The target is an HNH domain-containing protein from Clostridium.

Target sequence: MDNIILFNEIDDIRVTNRKGVAYPQVIVDGYGEIPFPDGPYVPNNSARLRPKFTARYKELFKEWWISQGRPWPEGNVNIHHIKPLSKGGDNSFENLIPLVQPDEHQPFTNWWRSYP

Starting binder sequence: QDIADFAGDDPAAFADRLERVFRRLADRGAASDTQDSVTTFNPEYALNDLRGILQDFRRDGDRRAFDDNFYDFADSQGLTERFLDTLKAELRQ

Computed backbone of the complex, before any changes:
């Protein structure tokens, strides 16, 4: 018996939000599947201050993303925070991922609004 | 300074006003500097997300949750500080 069966069992216990929806499964070219971020999730003052997520910073993120061998998506692109700023996330490039509206990005927006 | 500070005692009235002002500004922004150069702003998608946030605020009046969700929404839609400042100025009327 191989470990693949065990991973399928783990996938059956995916985190659900208050509406019973499982965390979205989105796979991004050159990156992989978007992970569910680790806790703890704290109300944070850094999200409310938002001091560094400027247009210039987003340009630097795009350059970095491409430098990692990842294509910039075509279409209507938004930059998603894997861990939301309101939940204790930050603007580090490792917490950012370009997603296409509406199909890739909106499921996360909807999911986090009802979580926890 | 926070957007929920403009709500006063009436979450539903505020939600209606914010949606109205946001739609007006978003409609103007099709050829404006309301978004950064890296992300794409689509008024229809933005309004759909905003309406969900406003529906929750109408129901519970939770200012903290509203501000958290609104500013996460603003970041996700690529709204500039100029856009947000204009929005706040319109809400001060």
């Amino acid at each position: 018996m191989d470990n693949i069966i065990l991973f399928n069992e783990i996938d059956d216990i995916r985190v659900t939000n208050r509406k019973g929806v499982a965390y979205p499964q989105v796979i991004v070219d050159g990156y992989g599947e978007i992970p569910f971020p680790d806790g703890p999730y704290v109300p944070n003052n850094s999200a409310r201050l938002r001091p560094k997520f400027t247009a210039r910073y987003k340009e630097l993120f795009k350059e970095w993303w491409i430098s990692q061998g990842r294509p910039w998506p075509e279409g209507n692109v938004n930059i998603h925070h894997i861990k939301p700023l309101s939940k204790g996330g930050d603007n580090s490039f490792e917490n950012l991922i370009p997603l296409v509206q509406p199909d890739e990005h909106q499921p996360f927006t909807n999911w986090w609004r009802s979580y926890p | 300074q926070d957007i929920a500070d403009f709500a006063g005692d009436d979450p539903a009235a505020f939600a209606d006003r914010l949606e109205r002002v946001f739609r007006r500004l978003a409609d103007r922004g099709a050829a404006s500097d309301t978004q950064d150069s890296v992300t794409t702003f689509n008024p229809e998608y933005a309004l759909n997300d905003l309406r969900g946030i406003l529906q929750d605020f109408r129901r519970d009046g939770d200012r903290r949750a509203f501000d958290d969700n609104f500013y996460d929404f603003a970041d996700s839609q690529g709204l500039t500080e100029r856009f947000l400042d204009t929005l706040k100025a319109e809400l001060r009327q």

Every structure and every change in binding described here is a computed prediction, not a measurement.

What does Ala30Asp do in a binder loop where the alanine makes no lasting contact with the target?

Prediction: The mutant is predicted to bind more tightly and becomes the parent sequence. Asp30 also stays clear of the target, although the binder's Asp68 gains a hydrogen bond to the target's Asn44. Any benefit seems indirect, perhaps through loop shape or overall charge.

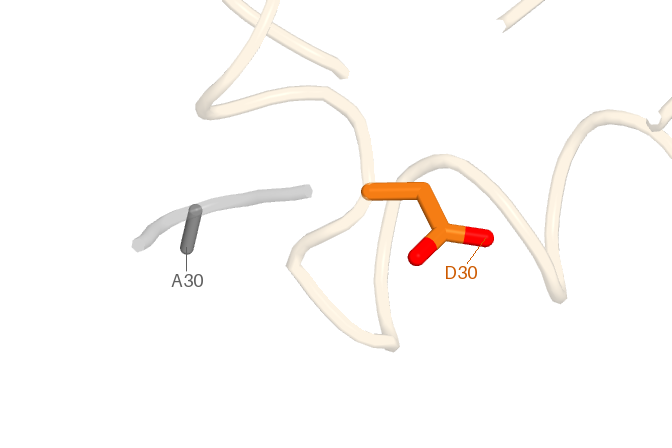
Ala30Asp, with the old binder overlaid on the new pose, the old side chain gray and the new one orange; target residues, blue in these close-ups, are too distant to appear. Here and below, any dashes link polar atoms that lie close in one sampled model; the description keeps to bonds found in a majority of the models.

The binder's Asp75, in helix 4, rests against the target's Arg50. What happens with Asp75Gly?

Prediction: This edit is predicted to boost binding and joins the parent sequence. Gly75 only grazes the target's Arg50 and Phe53, and the binder's Leu84 no longer packs against Arg50. An acid beside an arginine looks attractive, but space may matter more here, with glycine letting the helix settle against the target.

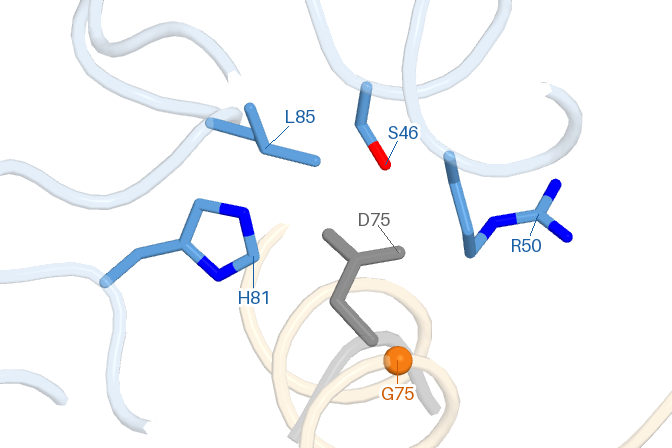
Asp75Gly with the target's Ser46, Arg50, His81 and Leu85.

In binder helix 5, Glu81 forms a salt bridge with the target's Arg50 and lies against its Pro51. How does Glu81Ser fare?

Prediction: It is predicted to bind far more weakly and is dropped. Ser81 has no stable target contact, probably because it lacks both glutamate's reach and its charge. The binder's Gly52 and Asp56 also lose contacts with the target's Arg113, and Asp56 loses its salt bridge to the target's Lys19.

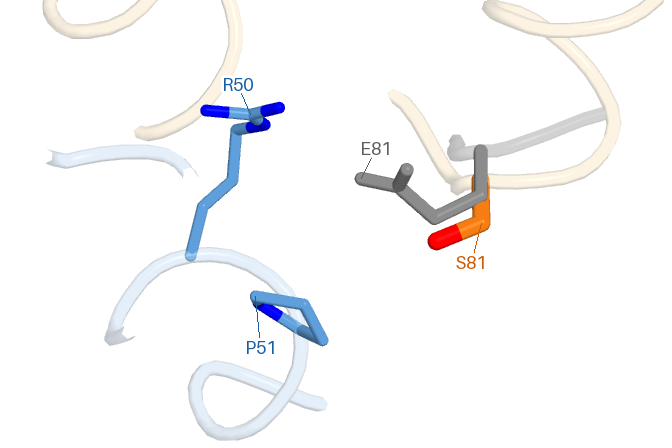
Glu81Ser with the target's Arg50 and Pro51.

Asp72, in binder helix 4, nestles against the target's Ser86 and hydrogen-bonds to it, including to its backbone. What follows from Asp72Glu?

Prediction: Predicted binding falls sharply, so Asp72 stays. The glutamate leaves Ser86 for a hydrogen bond with the target's Ser46 and a salt bridge with its Arg50, while binder helix 3 loses contacts with the target's Thr109 and Arg113. The charge is unchanged, which suggests that aspartate's shorter reach is what fits Ser86.

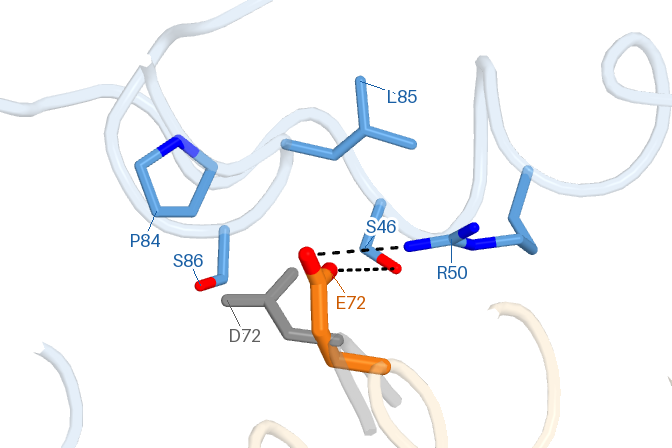
Asp72Glu with the target's Ser46, Arg50, Pro84, Leu85 and Ser86.

The binder's Gly75 just brushes the target's Arg50 and Phe53. What is the effect of Gly75Tyr?

Prediction: The mutant is predicted to bind much more weakly, and glycine is retained. Tyr75 lies against Arg50, and the binder's Asp49 gains a hydrogen bond to the target's Gln101, but contacts with the target's Arg113 and Asn44 are lost. With glycine ahead of both aspartate and tyrosine, this spot appears to have little room for a side chain.

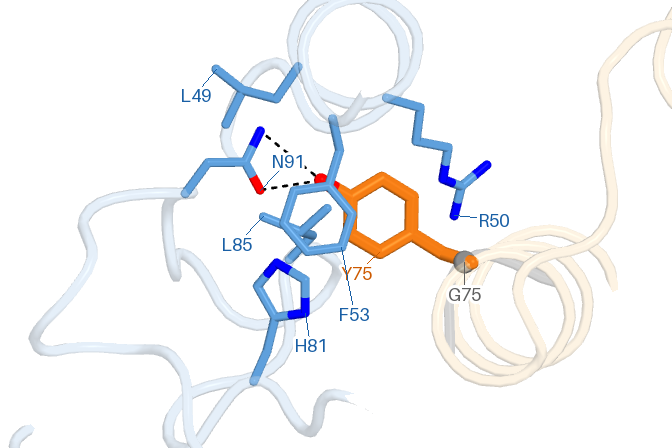
Gly75Tyr with the target's Leu49, Arg50, Phe53, His81, Leu85 and Asn91.

What about Ile53Val, in binder helix 3, where the isoleucine leans on the target's Arg113?

Prediction: The edit is predicted to diminish binding greatly and is not kept. Val53 still touches Arg113, but the binder's Gly52 loses its backbone hydrogen bond to that arginine, Asp56 stops packing against it, and Asp49 leaves the target's Thr109. Isoleucine's extra carbon may help hold the long arginine side chain where these neighbors can use it.

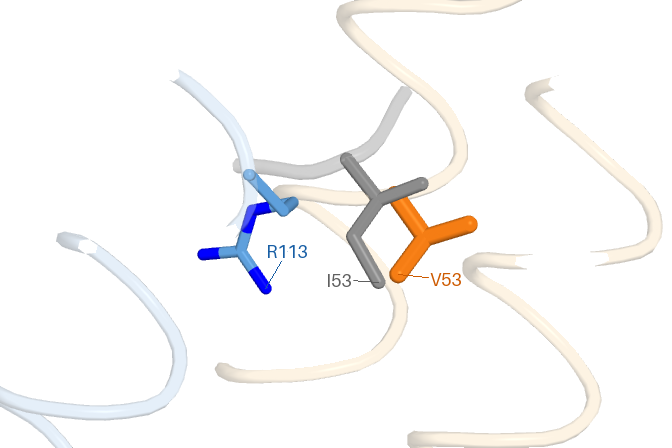
Ile53Val with the target's Arg113.

The binder's loop residue Thr40 touches the target's Asn76 and makes backbone hydrogen bonds with its Val77 and Gln101. What does Thr40Leu bring?

Prediction: It is predicted to bind more weakly, leaving the parent sequence unchanged. Leu40 only skims the target's Asn76, Val77 and Asn78, and the hydrogen bonds are gone. Threonine branches close to the backbone and favors an extended chain, which probably suits pairing with the target's strand.

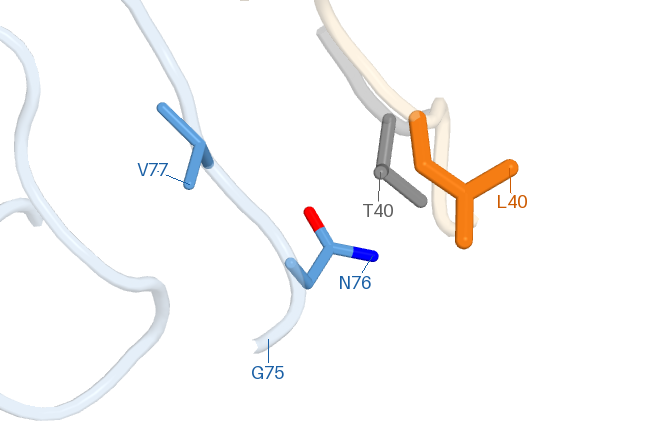
Thr40Leu with the target's Gly75, Asn76 and Val77.

Ser76, in binder helix 4, hydrogen-bonds through its backbone to the target's Asn78. How does Ser76Phe compare?

Prediction: The swap is predicted to diminish binding and is set aside. Phe76 keeps that bond and packs against the target's Asn78, Ile79, His80, Gln101 and His105, while the binder's Thr40 gains a backbone hydrogen bond to Asn78. The binder's Gly52 and Asp56 lose contacts with the target's Arg113. The rigid ring may fit this largely polar patch poorly, despite touching more of it.

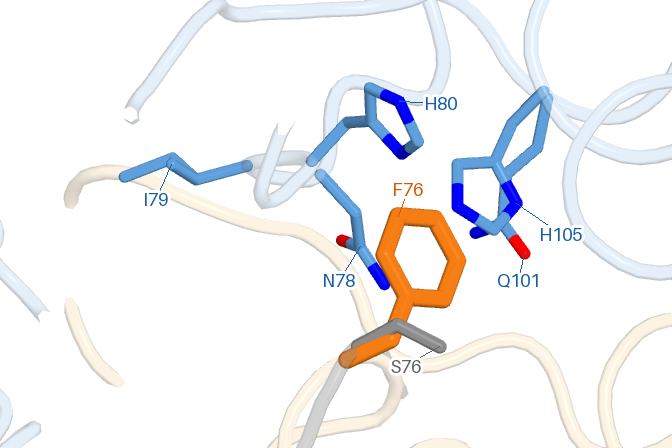
Ser76Phe with the target's Asn78, Ile79, His80, Gln101 and His105.

The binder's Thr34 sits in a loop with no persistent target contact. What comes of Thr34Asp?

Prediction: The mutant is predicted to bind more tightly and is the new parent sequence. Asp34 makes no lasting contact either, so contacts do not explain the gain. As with Ala30Asp, loop shape or added negative charge could contribute, since the target's site carries several lysines and arginines.

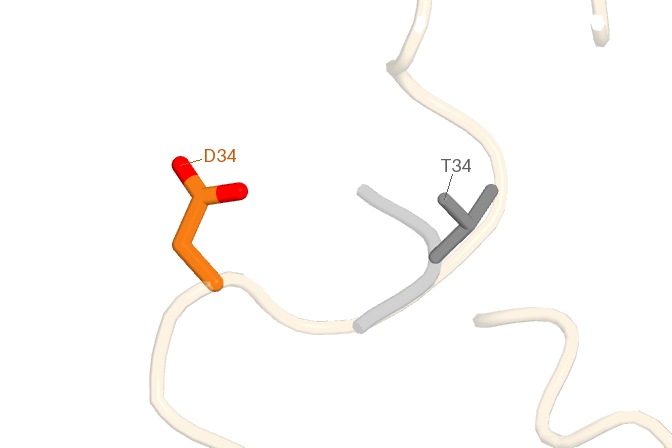
Thr34Asp, with the old binder overlaid on the new pose and no target residue near enough to draw.

In binder helix 3, Asp49 hydrogen-bonds to the target's Gln106 and touches its Thr109. What happens with Asp49Pro?

Prediction: Weaker binding is predicted, and Asp49 remains. Pro49 touches both target residues but loses the hydrogen bond. The binder's Tyr45 and Asn48 pick up contacts with Gln106, apparently without making up the difference. Proline also lacks a backbone amide hydrogen and may strain the helix.

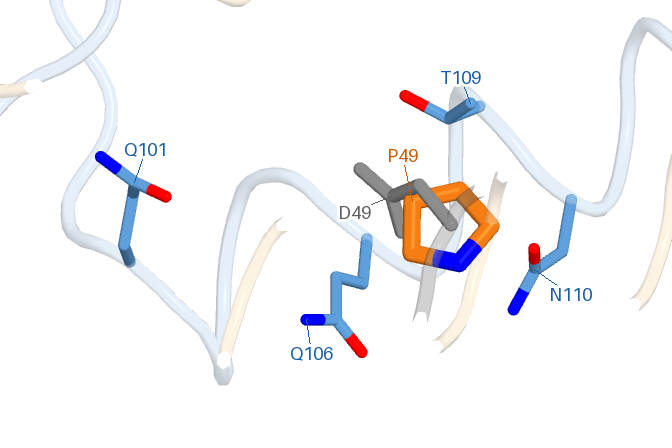
Asp49Pro with the target's Gln101, Gln106, Thr109 and Asn110.

Leu84, in binder helix 5, has only a glancing contact with the target's Arg50. How does Leu84Lys turn out?

Prediction: This mutant is predicted to bind more weakly and is not carried forward. Lys84 makes no steady target contact. The binder's Tyr71 and Asp72 gain contacts with the target's Leu85, but others with its Ala55 and Arg113 disappear. A positive charge near Arg50 may be unwelcome, or leucine may help the binder's own helices pack.

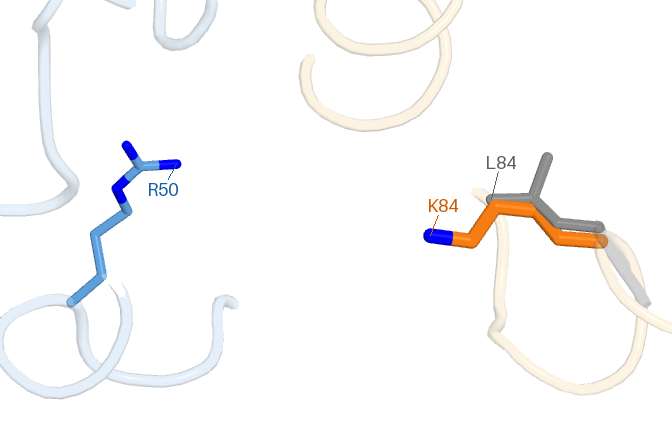
Leu84Lys with the target's Arg50.

What does Tyr71Ser do in binder helix 4, where the tyrosine lies against the target's Arg50?

Prediction: It is predicted to diminish binding, so the tyrosine stays. Ser71 has no lasting hold on the target, and binder contacts with the target's Ala55, Arg113 and Asn44 also drop away. An aromatic ring offers arginine a broad surface to rest on, which serine probably cannot replace.

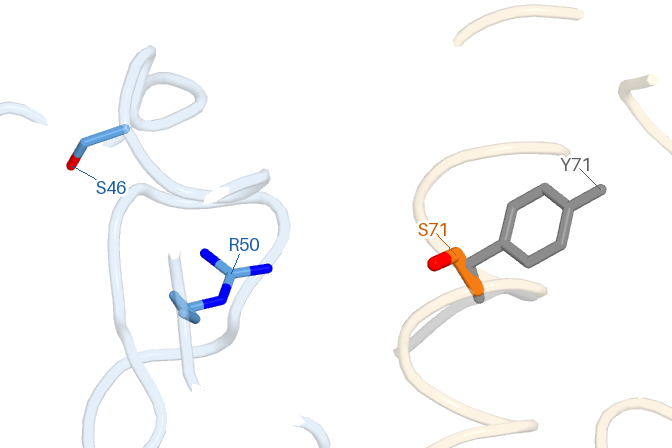
Tyr71Ser with the target's Ser46 and Arg50.

Asn69, also in binder helix 4, sits against the target's Arg113. What is the result of Asn69Phe?

Prediction: The mutant is predicted to bind far more weakly and is discarded. Phe69 finds no stable target contact, and the binder shifts position. Its Thr39 stops packing against the target's Lys58, its Tyr45 leaves Asn76, and its Asp49 loses the hydrogen bond to Gln106. The ring may be too bulky for a place that a compact polar side chain fills.

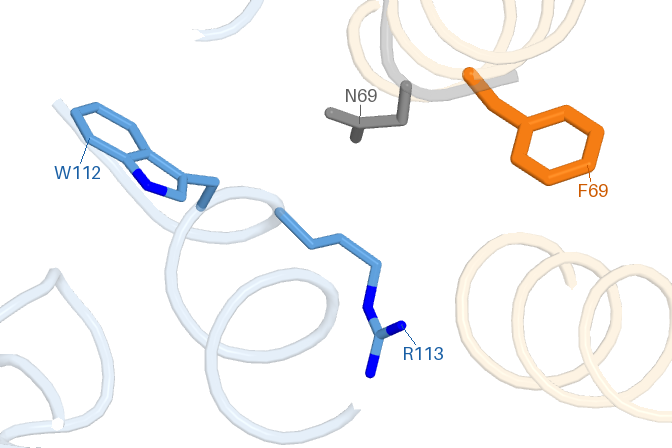
Asn69Phe with the target's Trp112 and Arg113.

The binder's loop residue Thr39 hydrogen-bonds to the target's Lys58 and packs against that lysine, Val77, Asn78 and Ile79. How does Thr39Trp fare?

Prediction: A large drop in binding is predicted, and Thr39 is kept. Trp39 touches the target's Phe53, Lys58, Asn78 and Ile79 and hydrogen-bonds to Asn78, but gives up the Lys58 bond and the Val77 contact. The binder's Asp36 also leaves the target's Ala55. Threonine's small size and hydroxyl likely suit this niche better.

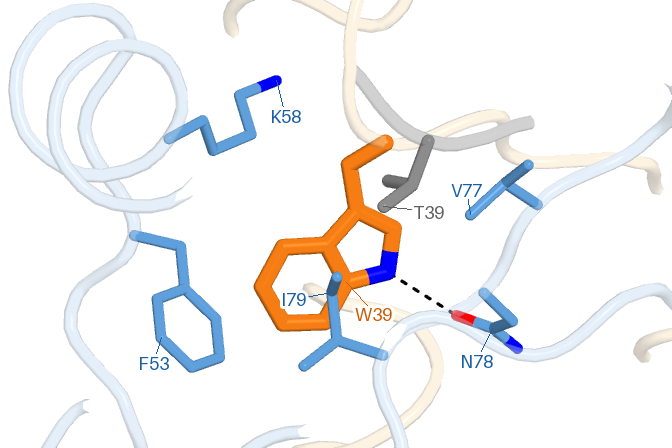
Thr39Trp with the target's Phe53, Lys58, Val77, Asn78 and Ile79.

What about Ser76Leu, at the binder serine whose backbone hydrogen-bonds to the target's Asn78?

Prediction: The mutant is predicted to bind about as well as the parent sequence, which is retained. Leu76 preserves the bond and touches the target's Asn78 and His105, while binder helix 3 loses contacts with the target's Thr109 and Arg113. Gains and losses may cancel. Ser76Phe loses the same Arg113 contacts, so that loss alone cannot explain its poorer result; leucine may simply fit more easily than the ring.

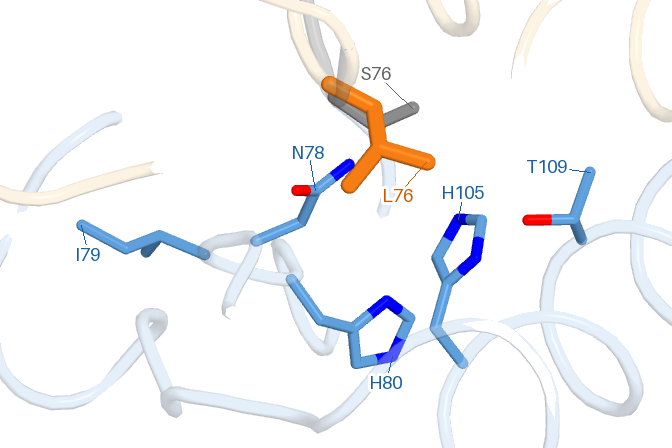
Ser76Leu with the target's Asn78, Ile79, His80, His105 and Thr109.

Tyr45, in binder helix 3, rests on the target's Asn76, Gln101 and Pro102. What does Tyr45Phe change?

Prediction: Predicted binding is essentially unchanged, and the edit is not adopted. Phe45 touches the same target residues, suggesting that the ring does the work and the hydroxyl adds little.

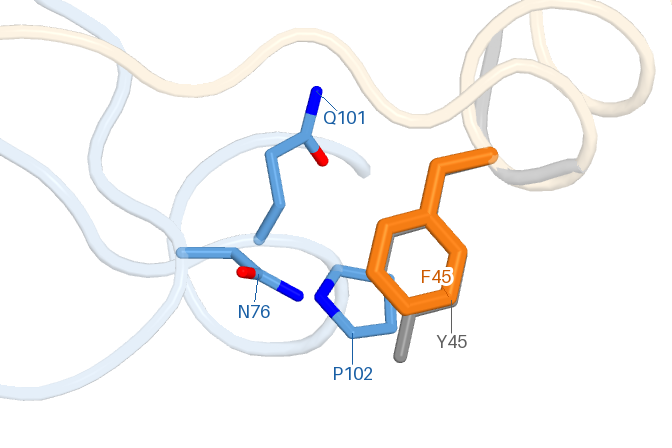
Tyr45Phe with the target's Asn76, Gln101 and Pro102.

With Asp34 now in the parent sequence, the binder's Glu81 still pairs with the target's Arg50 and touches its Pro51. How does Glu81Ser fare in this background?

Prediction: It is again predicted to bind more weakly, though by a smaller margin, and Glu81 stays. Ser81 holds neither partner, and the binder's Asp68 loses its hydrogen bond to the target's Asn44. The distant losses differ between backgrounds, so the missing contacts with Arg50 and Pro51 are the likeliest shared cause.

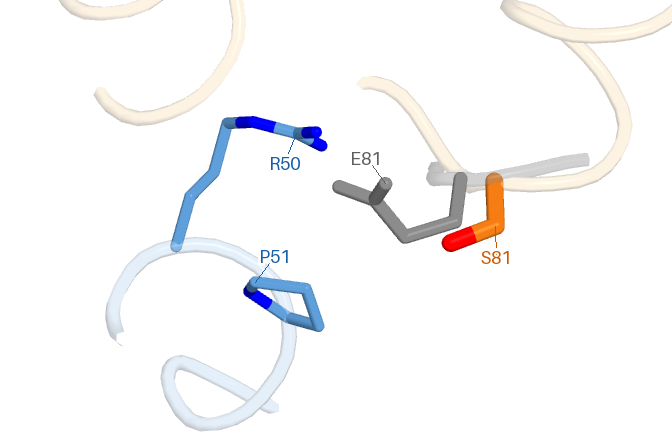
Glu81Ser in the Asp34 background, with the target's Arg50 and Pro51.

The best design overall carries Ala30Asp + Thr34Asp + Asp75Gly. It is predicted to bind far more tightly than the starting binder, with a confidently modelled interface.

Final binder sequence: QDIADFAGDDPAAFADRLERVFRRLADRGDASDDQDSVTTFNPEYALNDLRGILQDFRRDGDRRAFDDNFYDFAGSQGLTERFLDTLKAELRQ

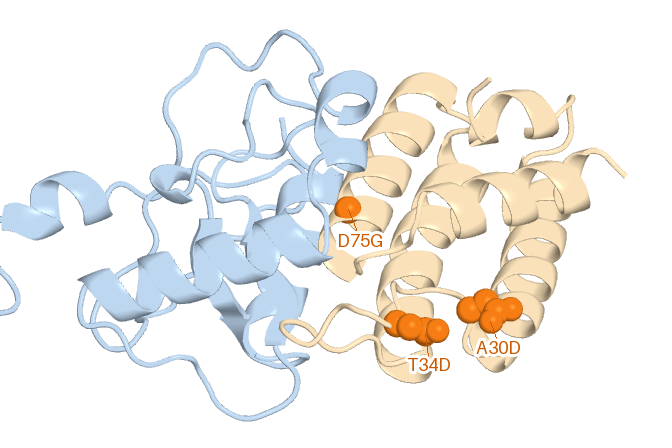
The whole final complex, with the target pale blue, the binder pale orange and the side chains that differ from the start as orange spheres.

What does this target want from a binder?

The predictions favor close-fitting partners for the target's Arg50 and Arg113. Around Arg50, the binder does best with a long acidic side chain at 81, an aromatic ring at 71, glycine at 75 and leucine rather than lysine at 84. Around Arg113, the favored binder residues are isoleucine at 53 and compact, polar asparagine at 69, supported in the model by Gly52 and Asp56, which were not varied.

Elsewhere, the predictions favor short polar binder side chains: Asp72 at the target's Ser86, Asp49 at its Gln106, and Thr39 and Thr40 along its strand from Val77 to Ile79. Either aromatic ring tried serves at binder position 45, and serine or leucine at 76. Aspartates at 30 and 34 are favored without touching the target.

The changes to avoid, by these predictions, are large rings at binder positions 39, 69, 75 and 76, proline at 49, leucine at 40, a longer acid at 72, and shorter side chains at 53, 71 and 81. New contacts alone are a poor guide when they displace ones that already fit.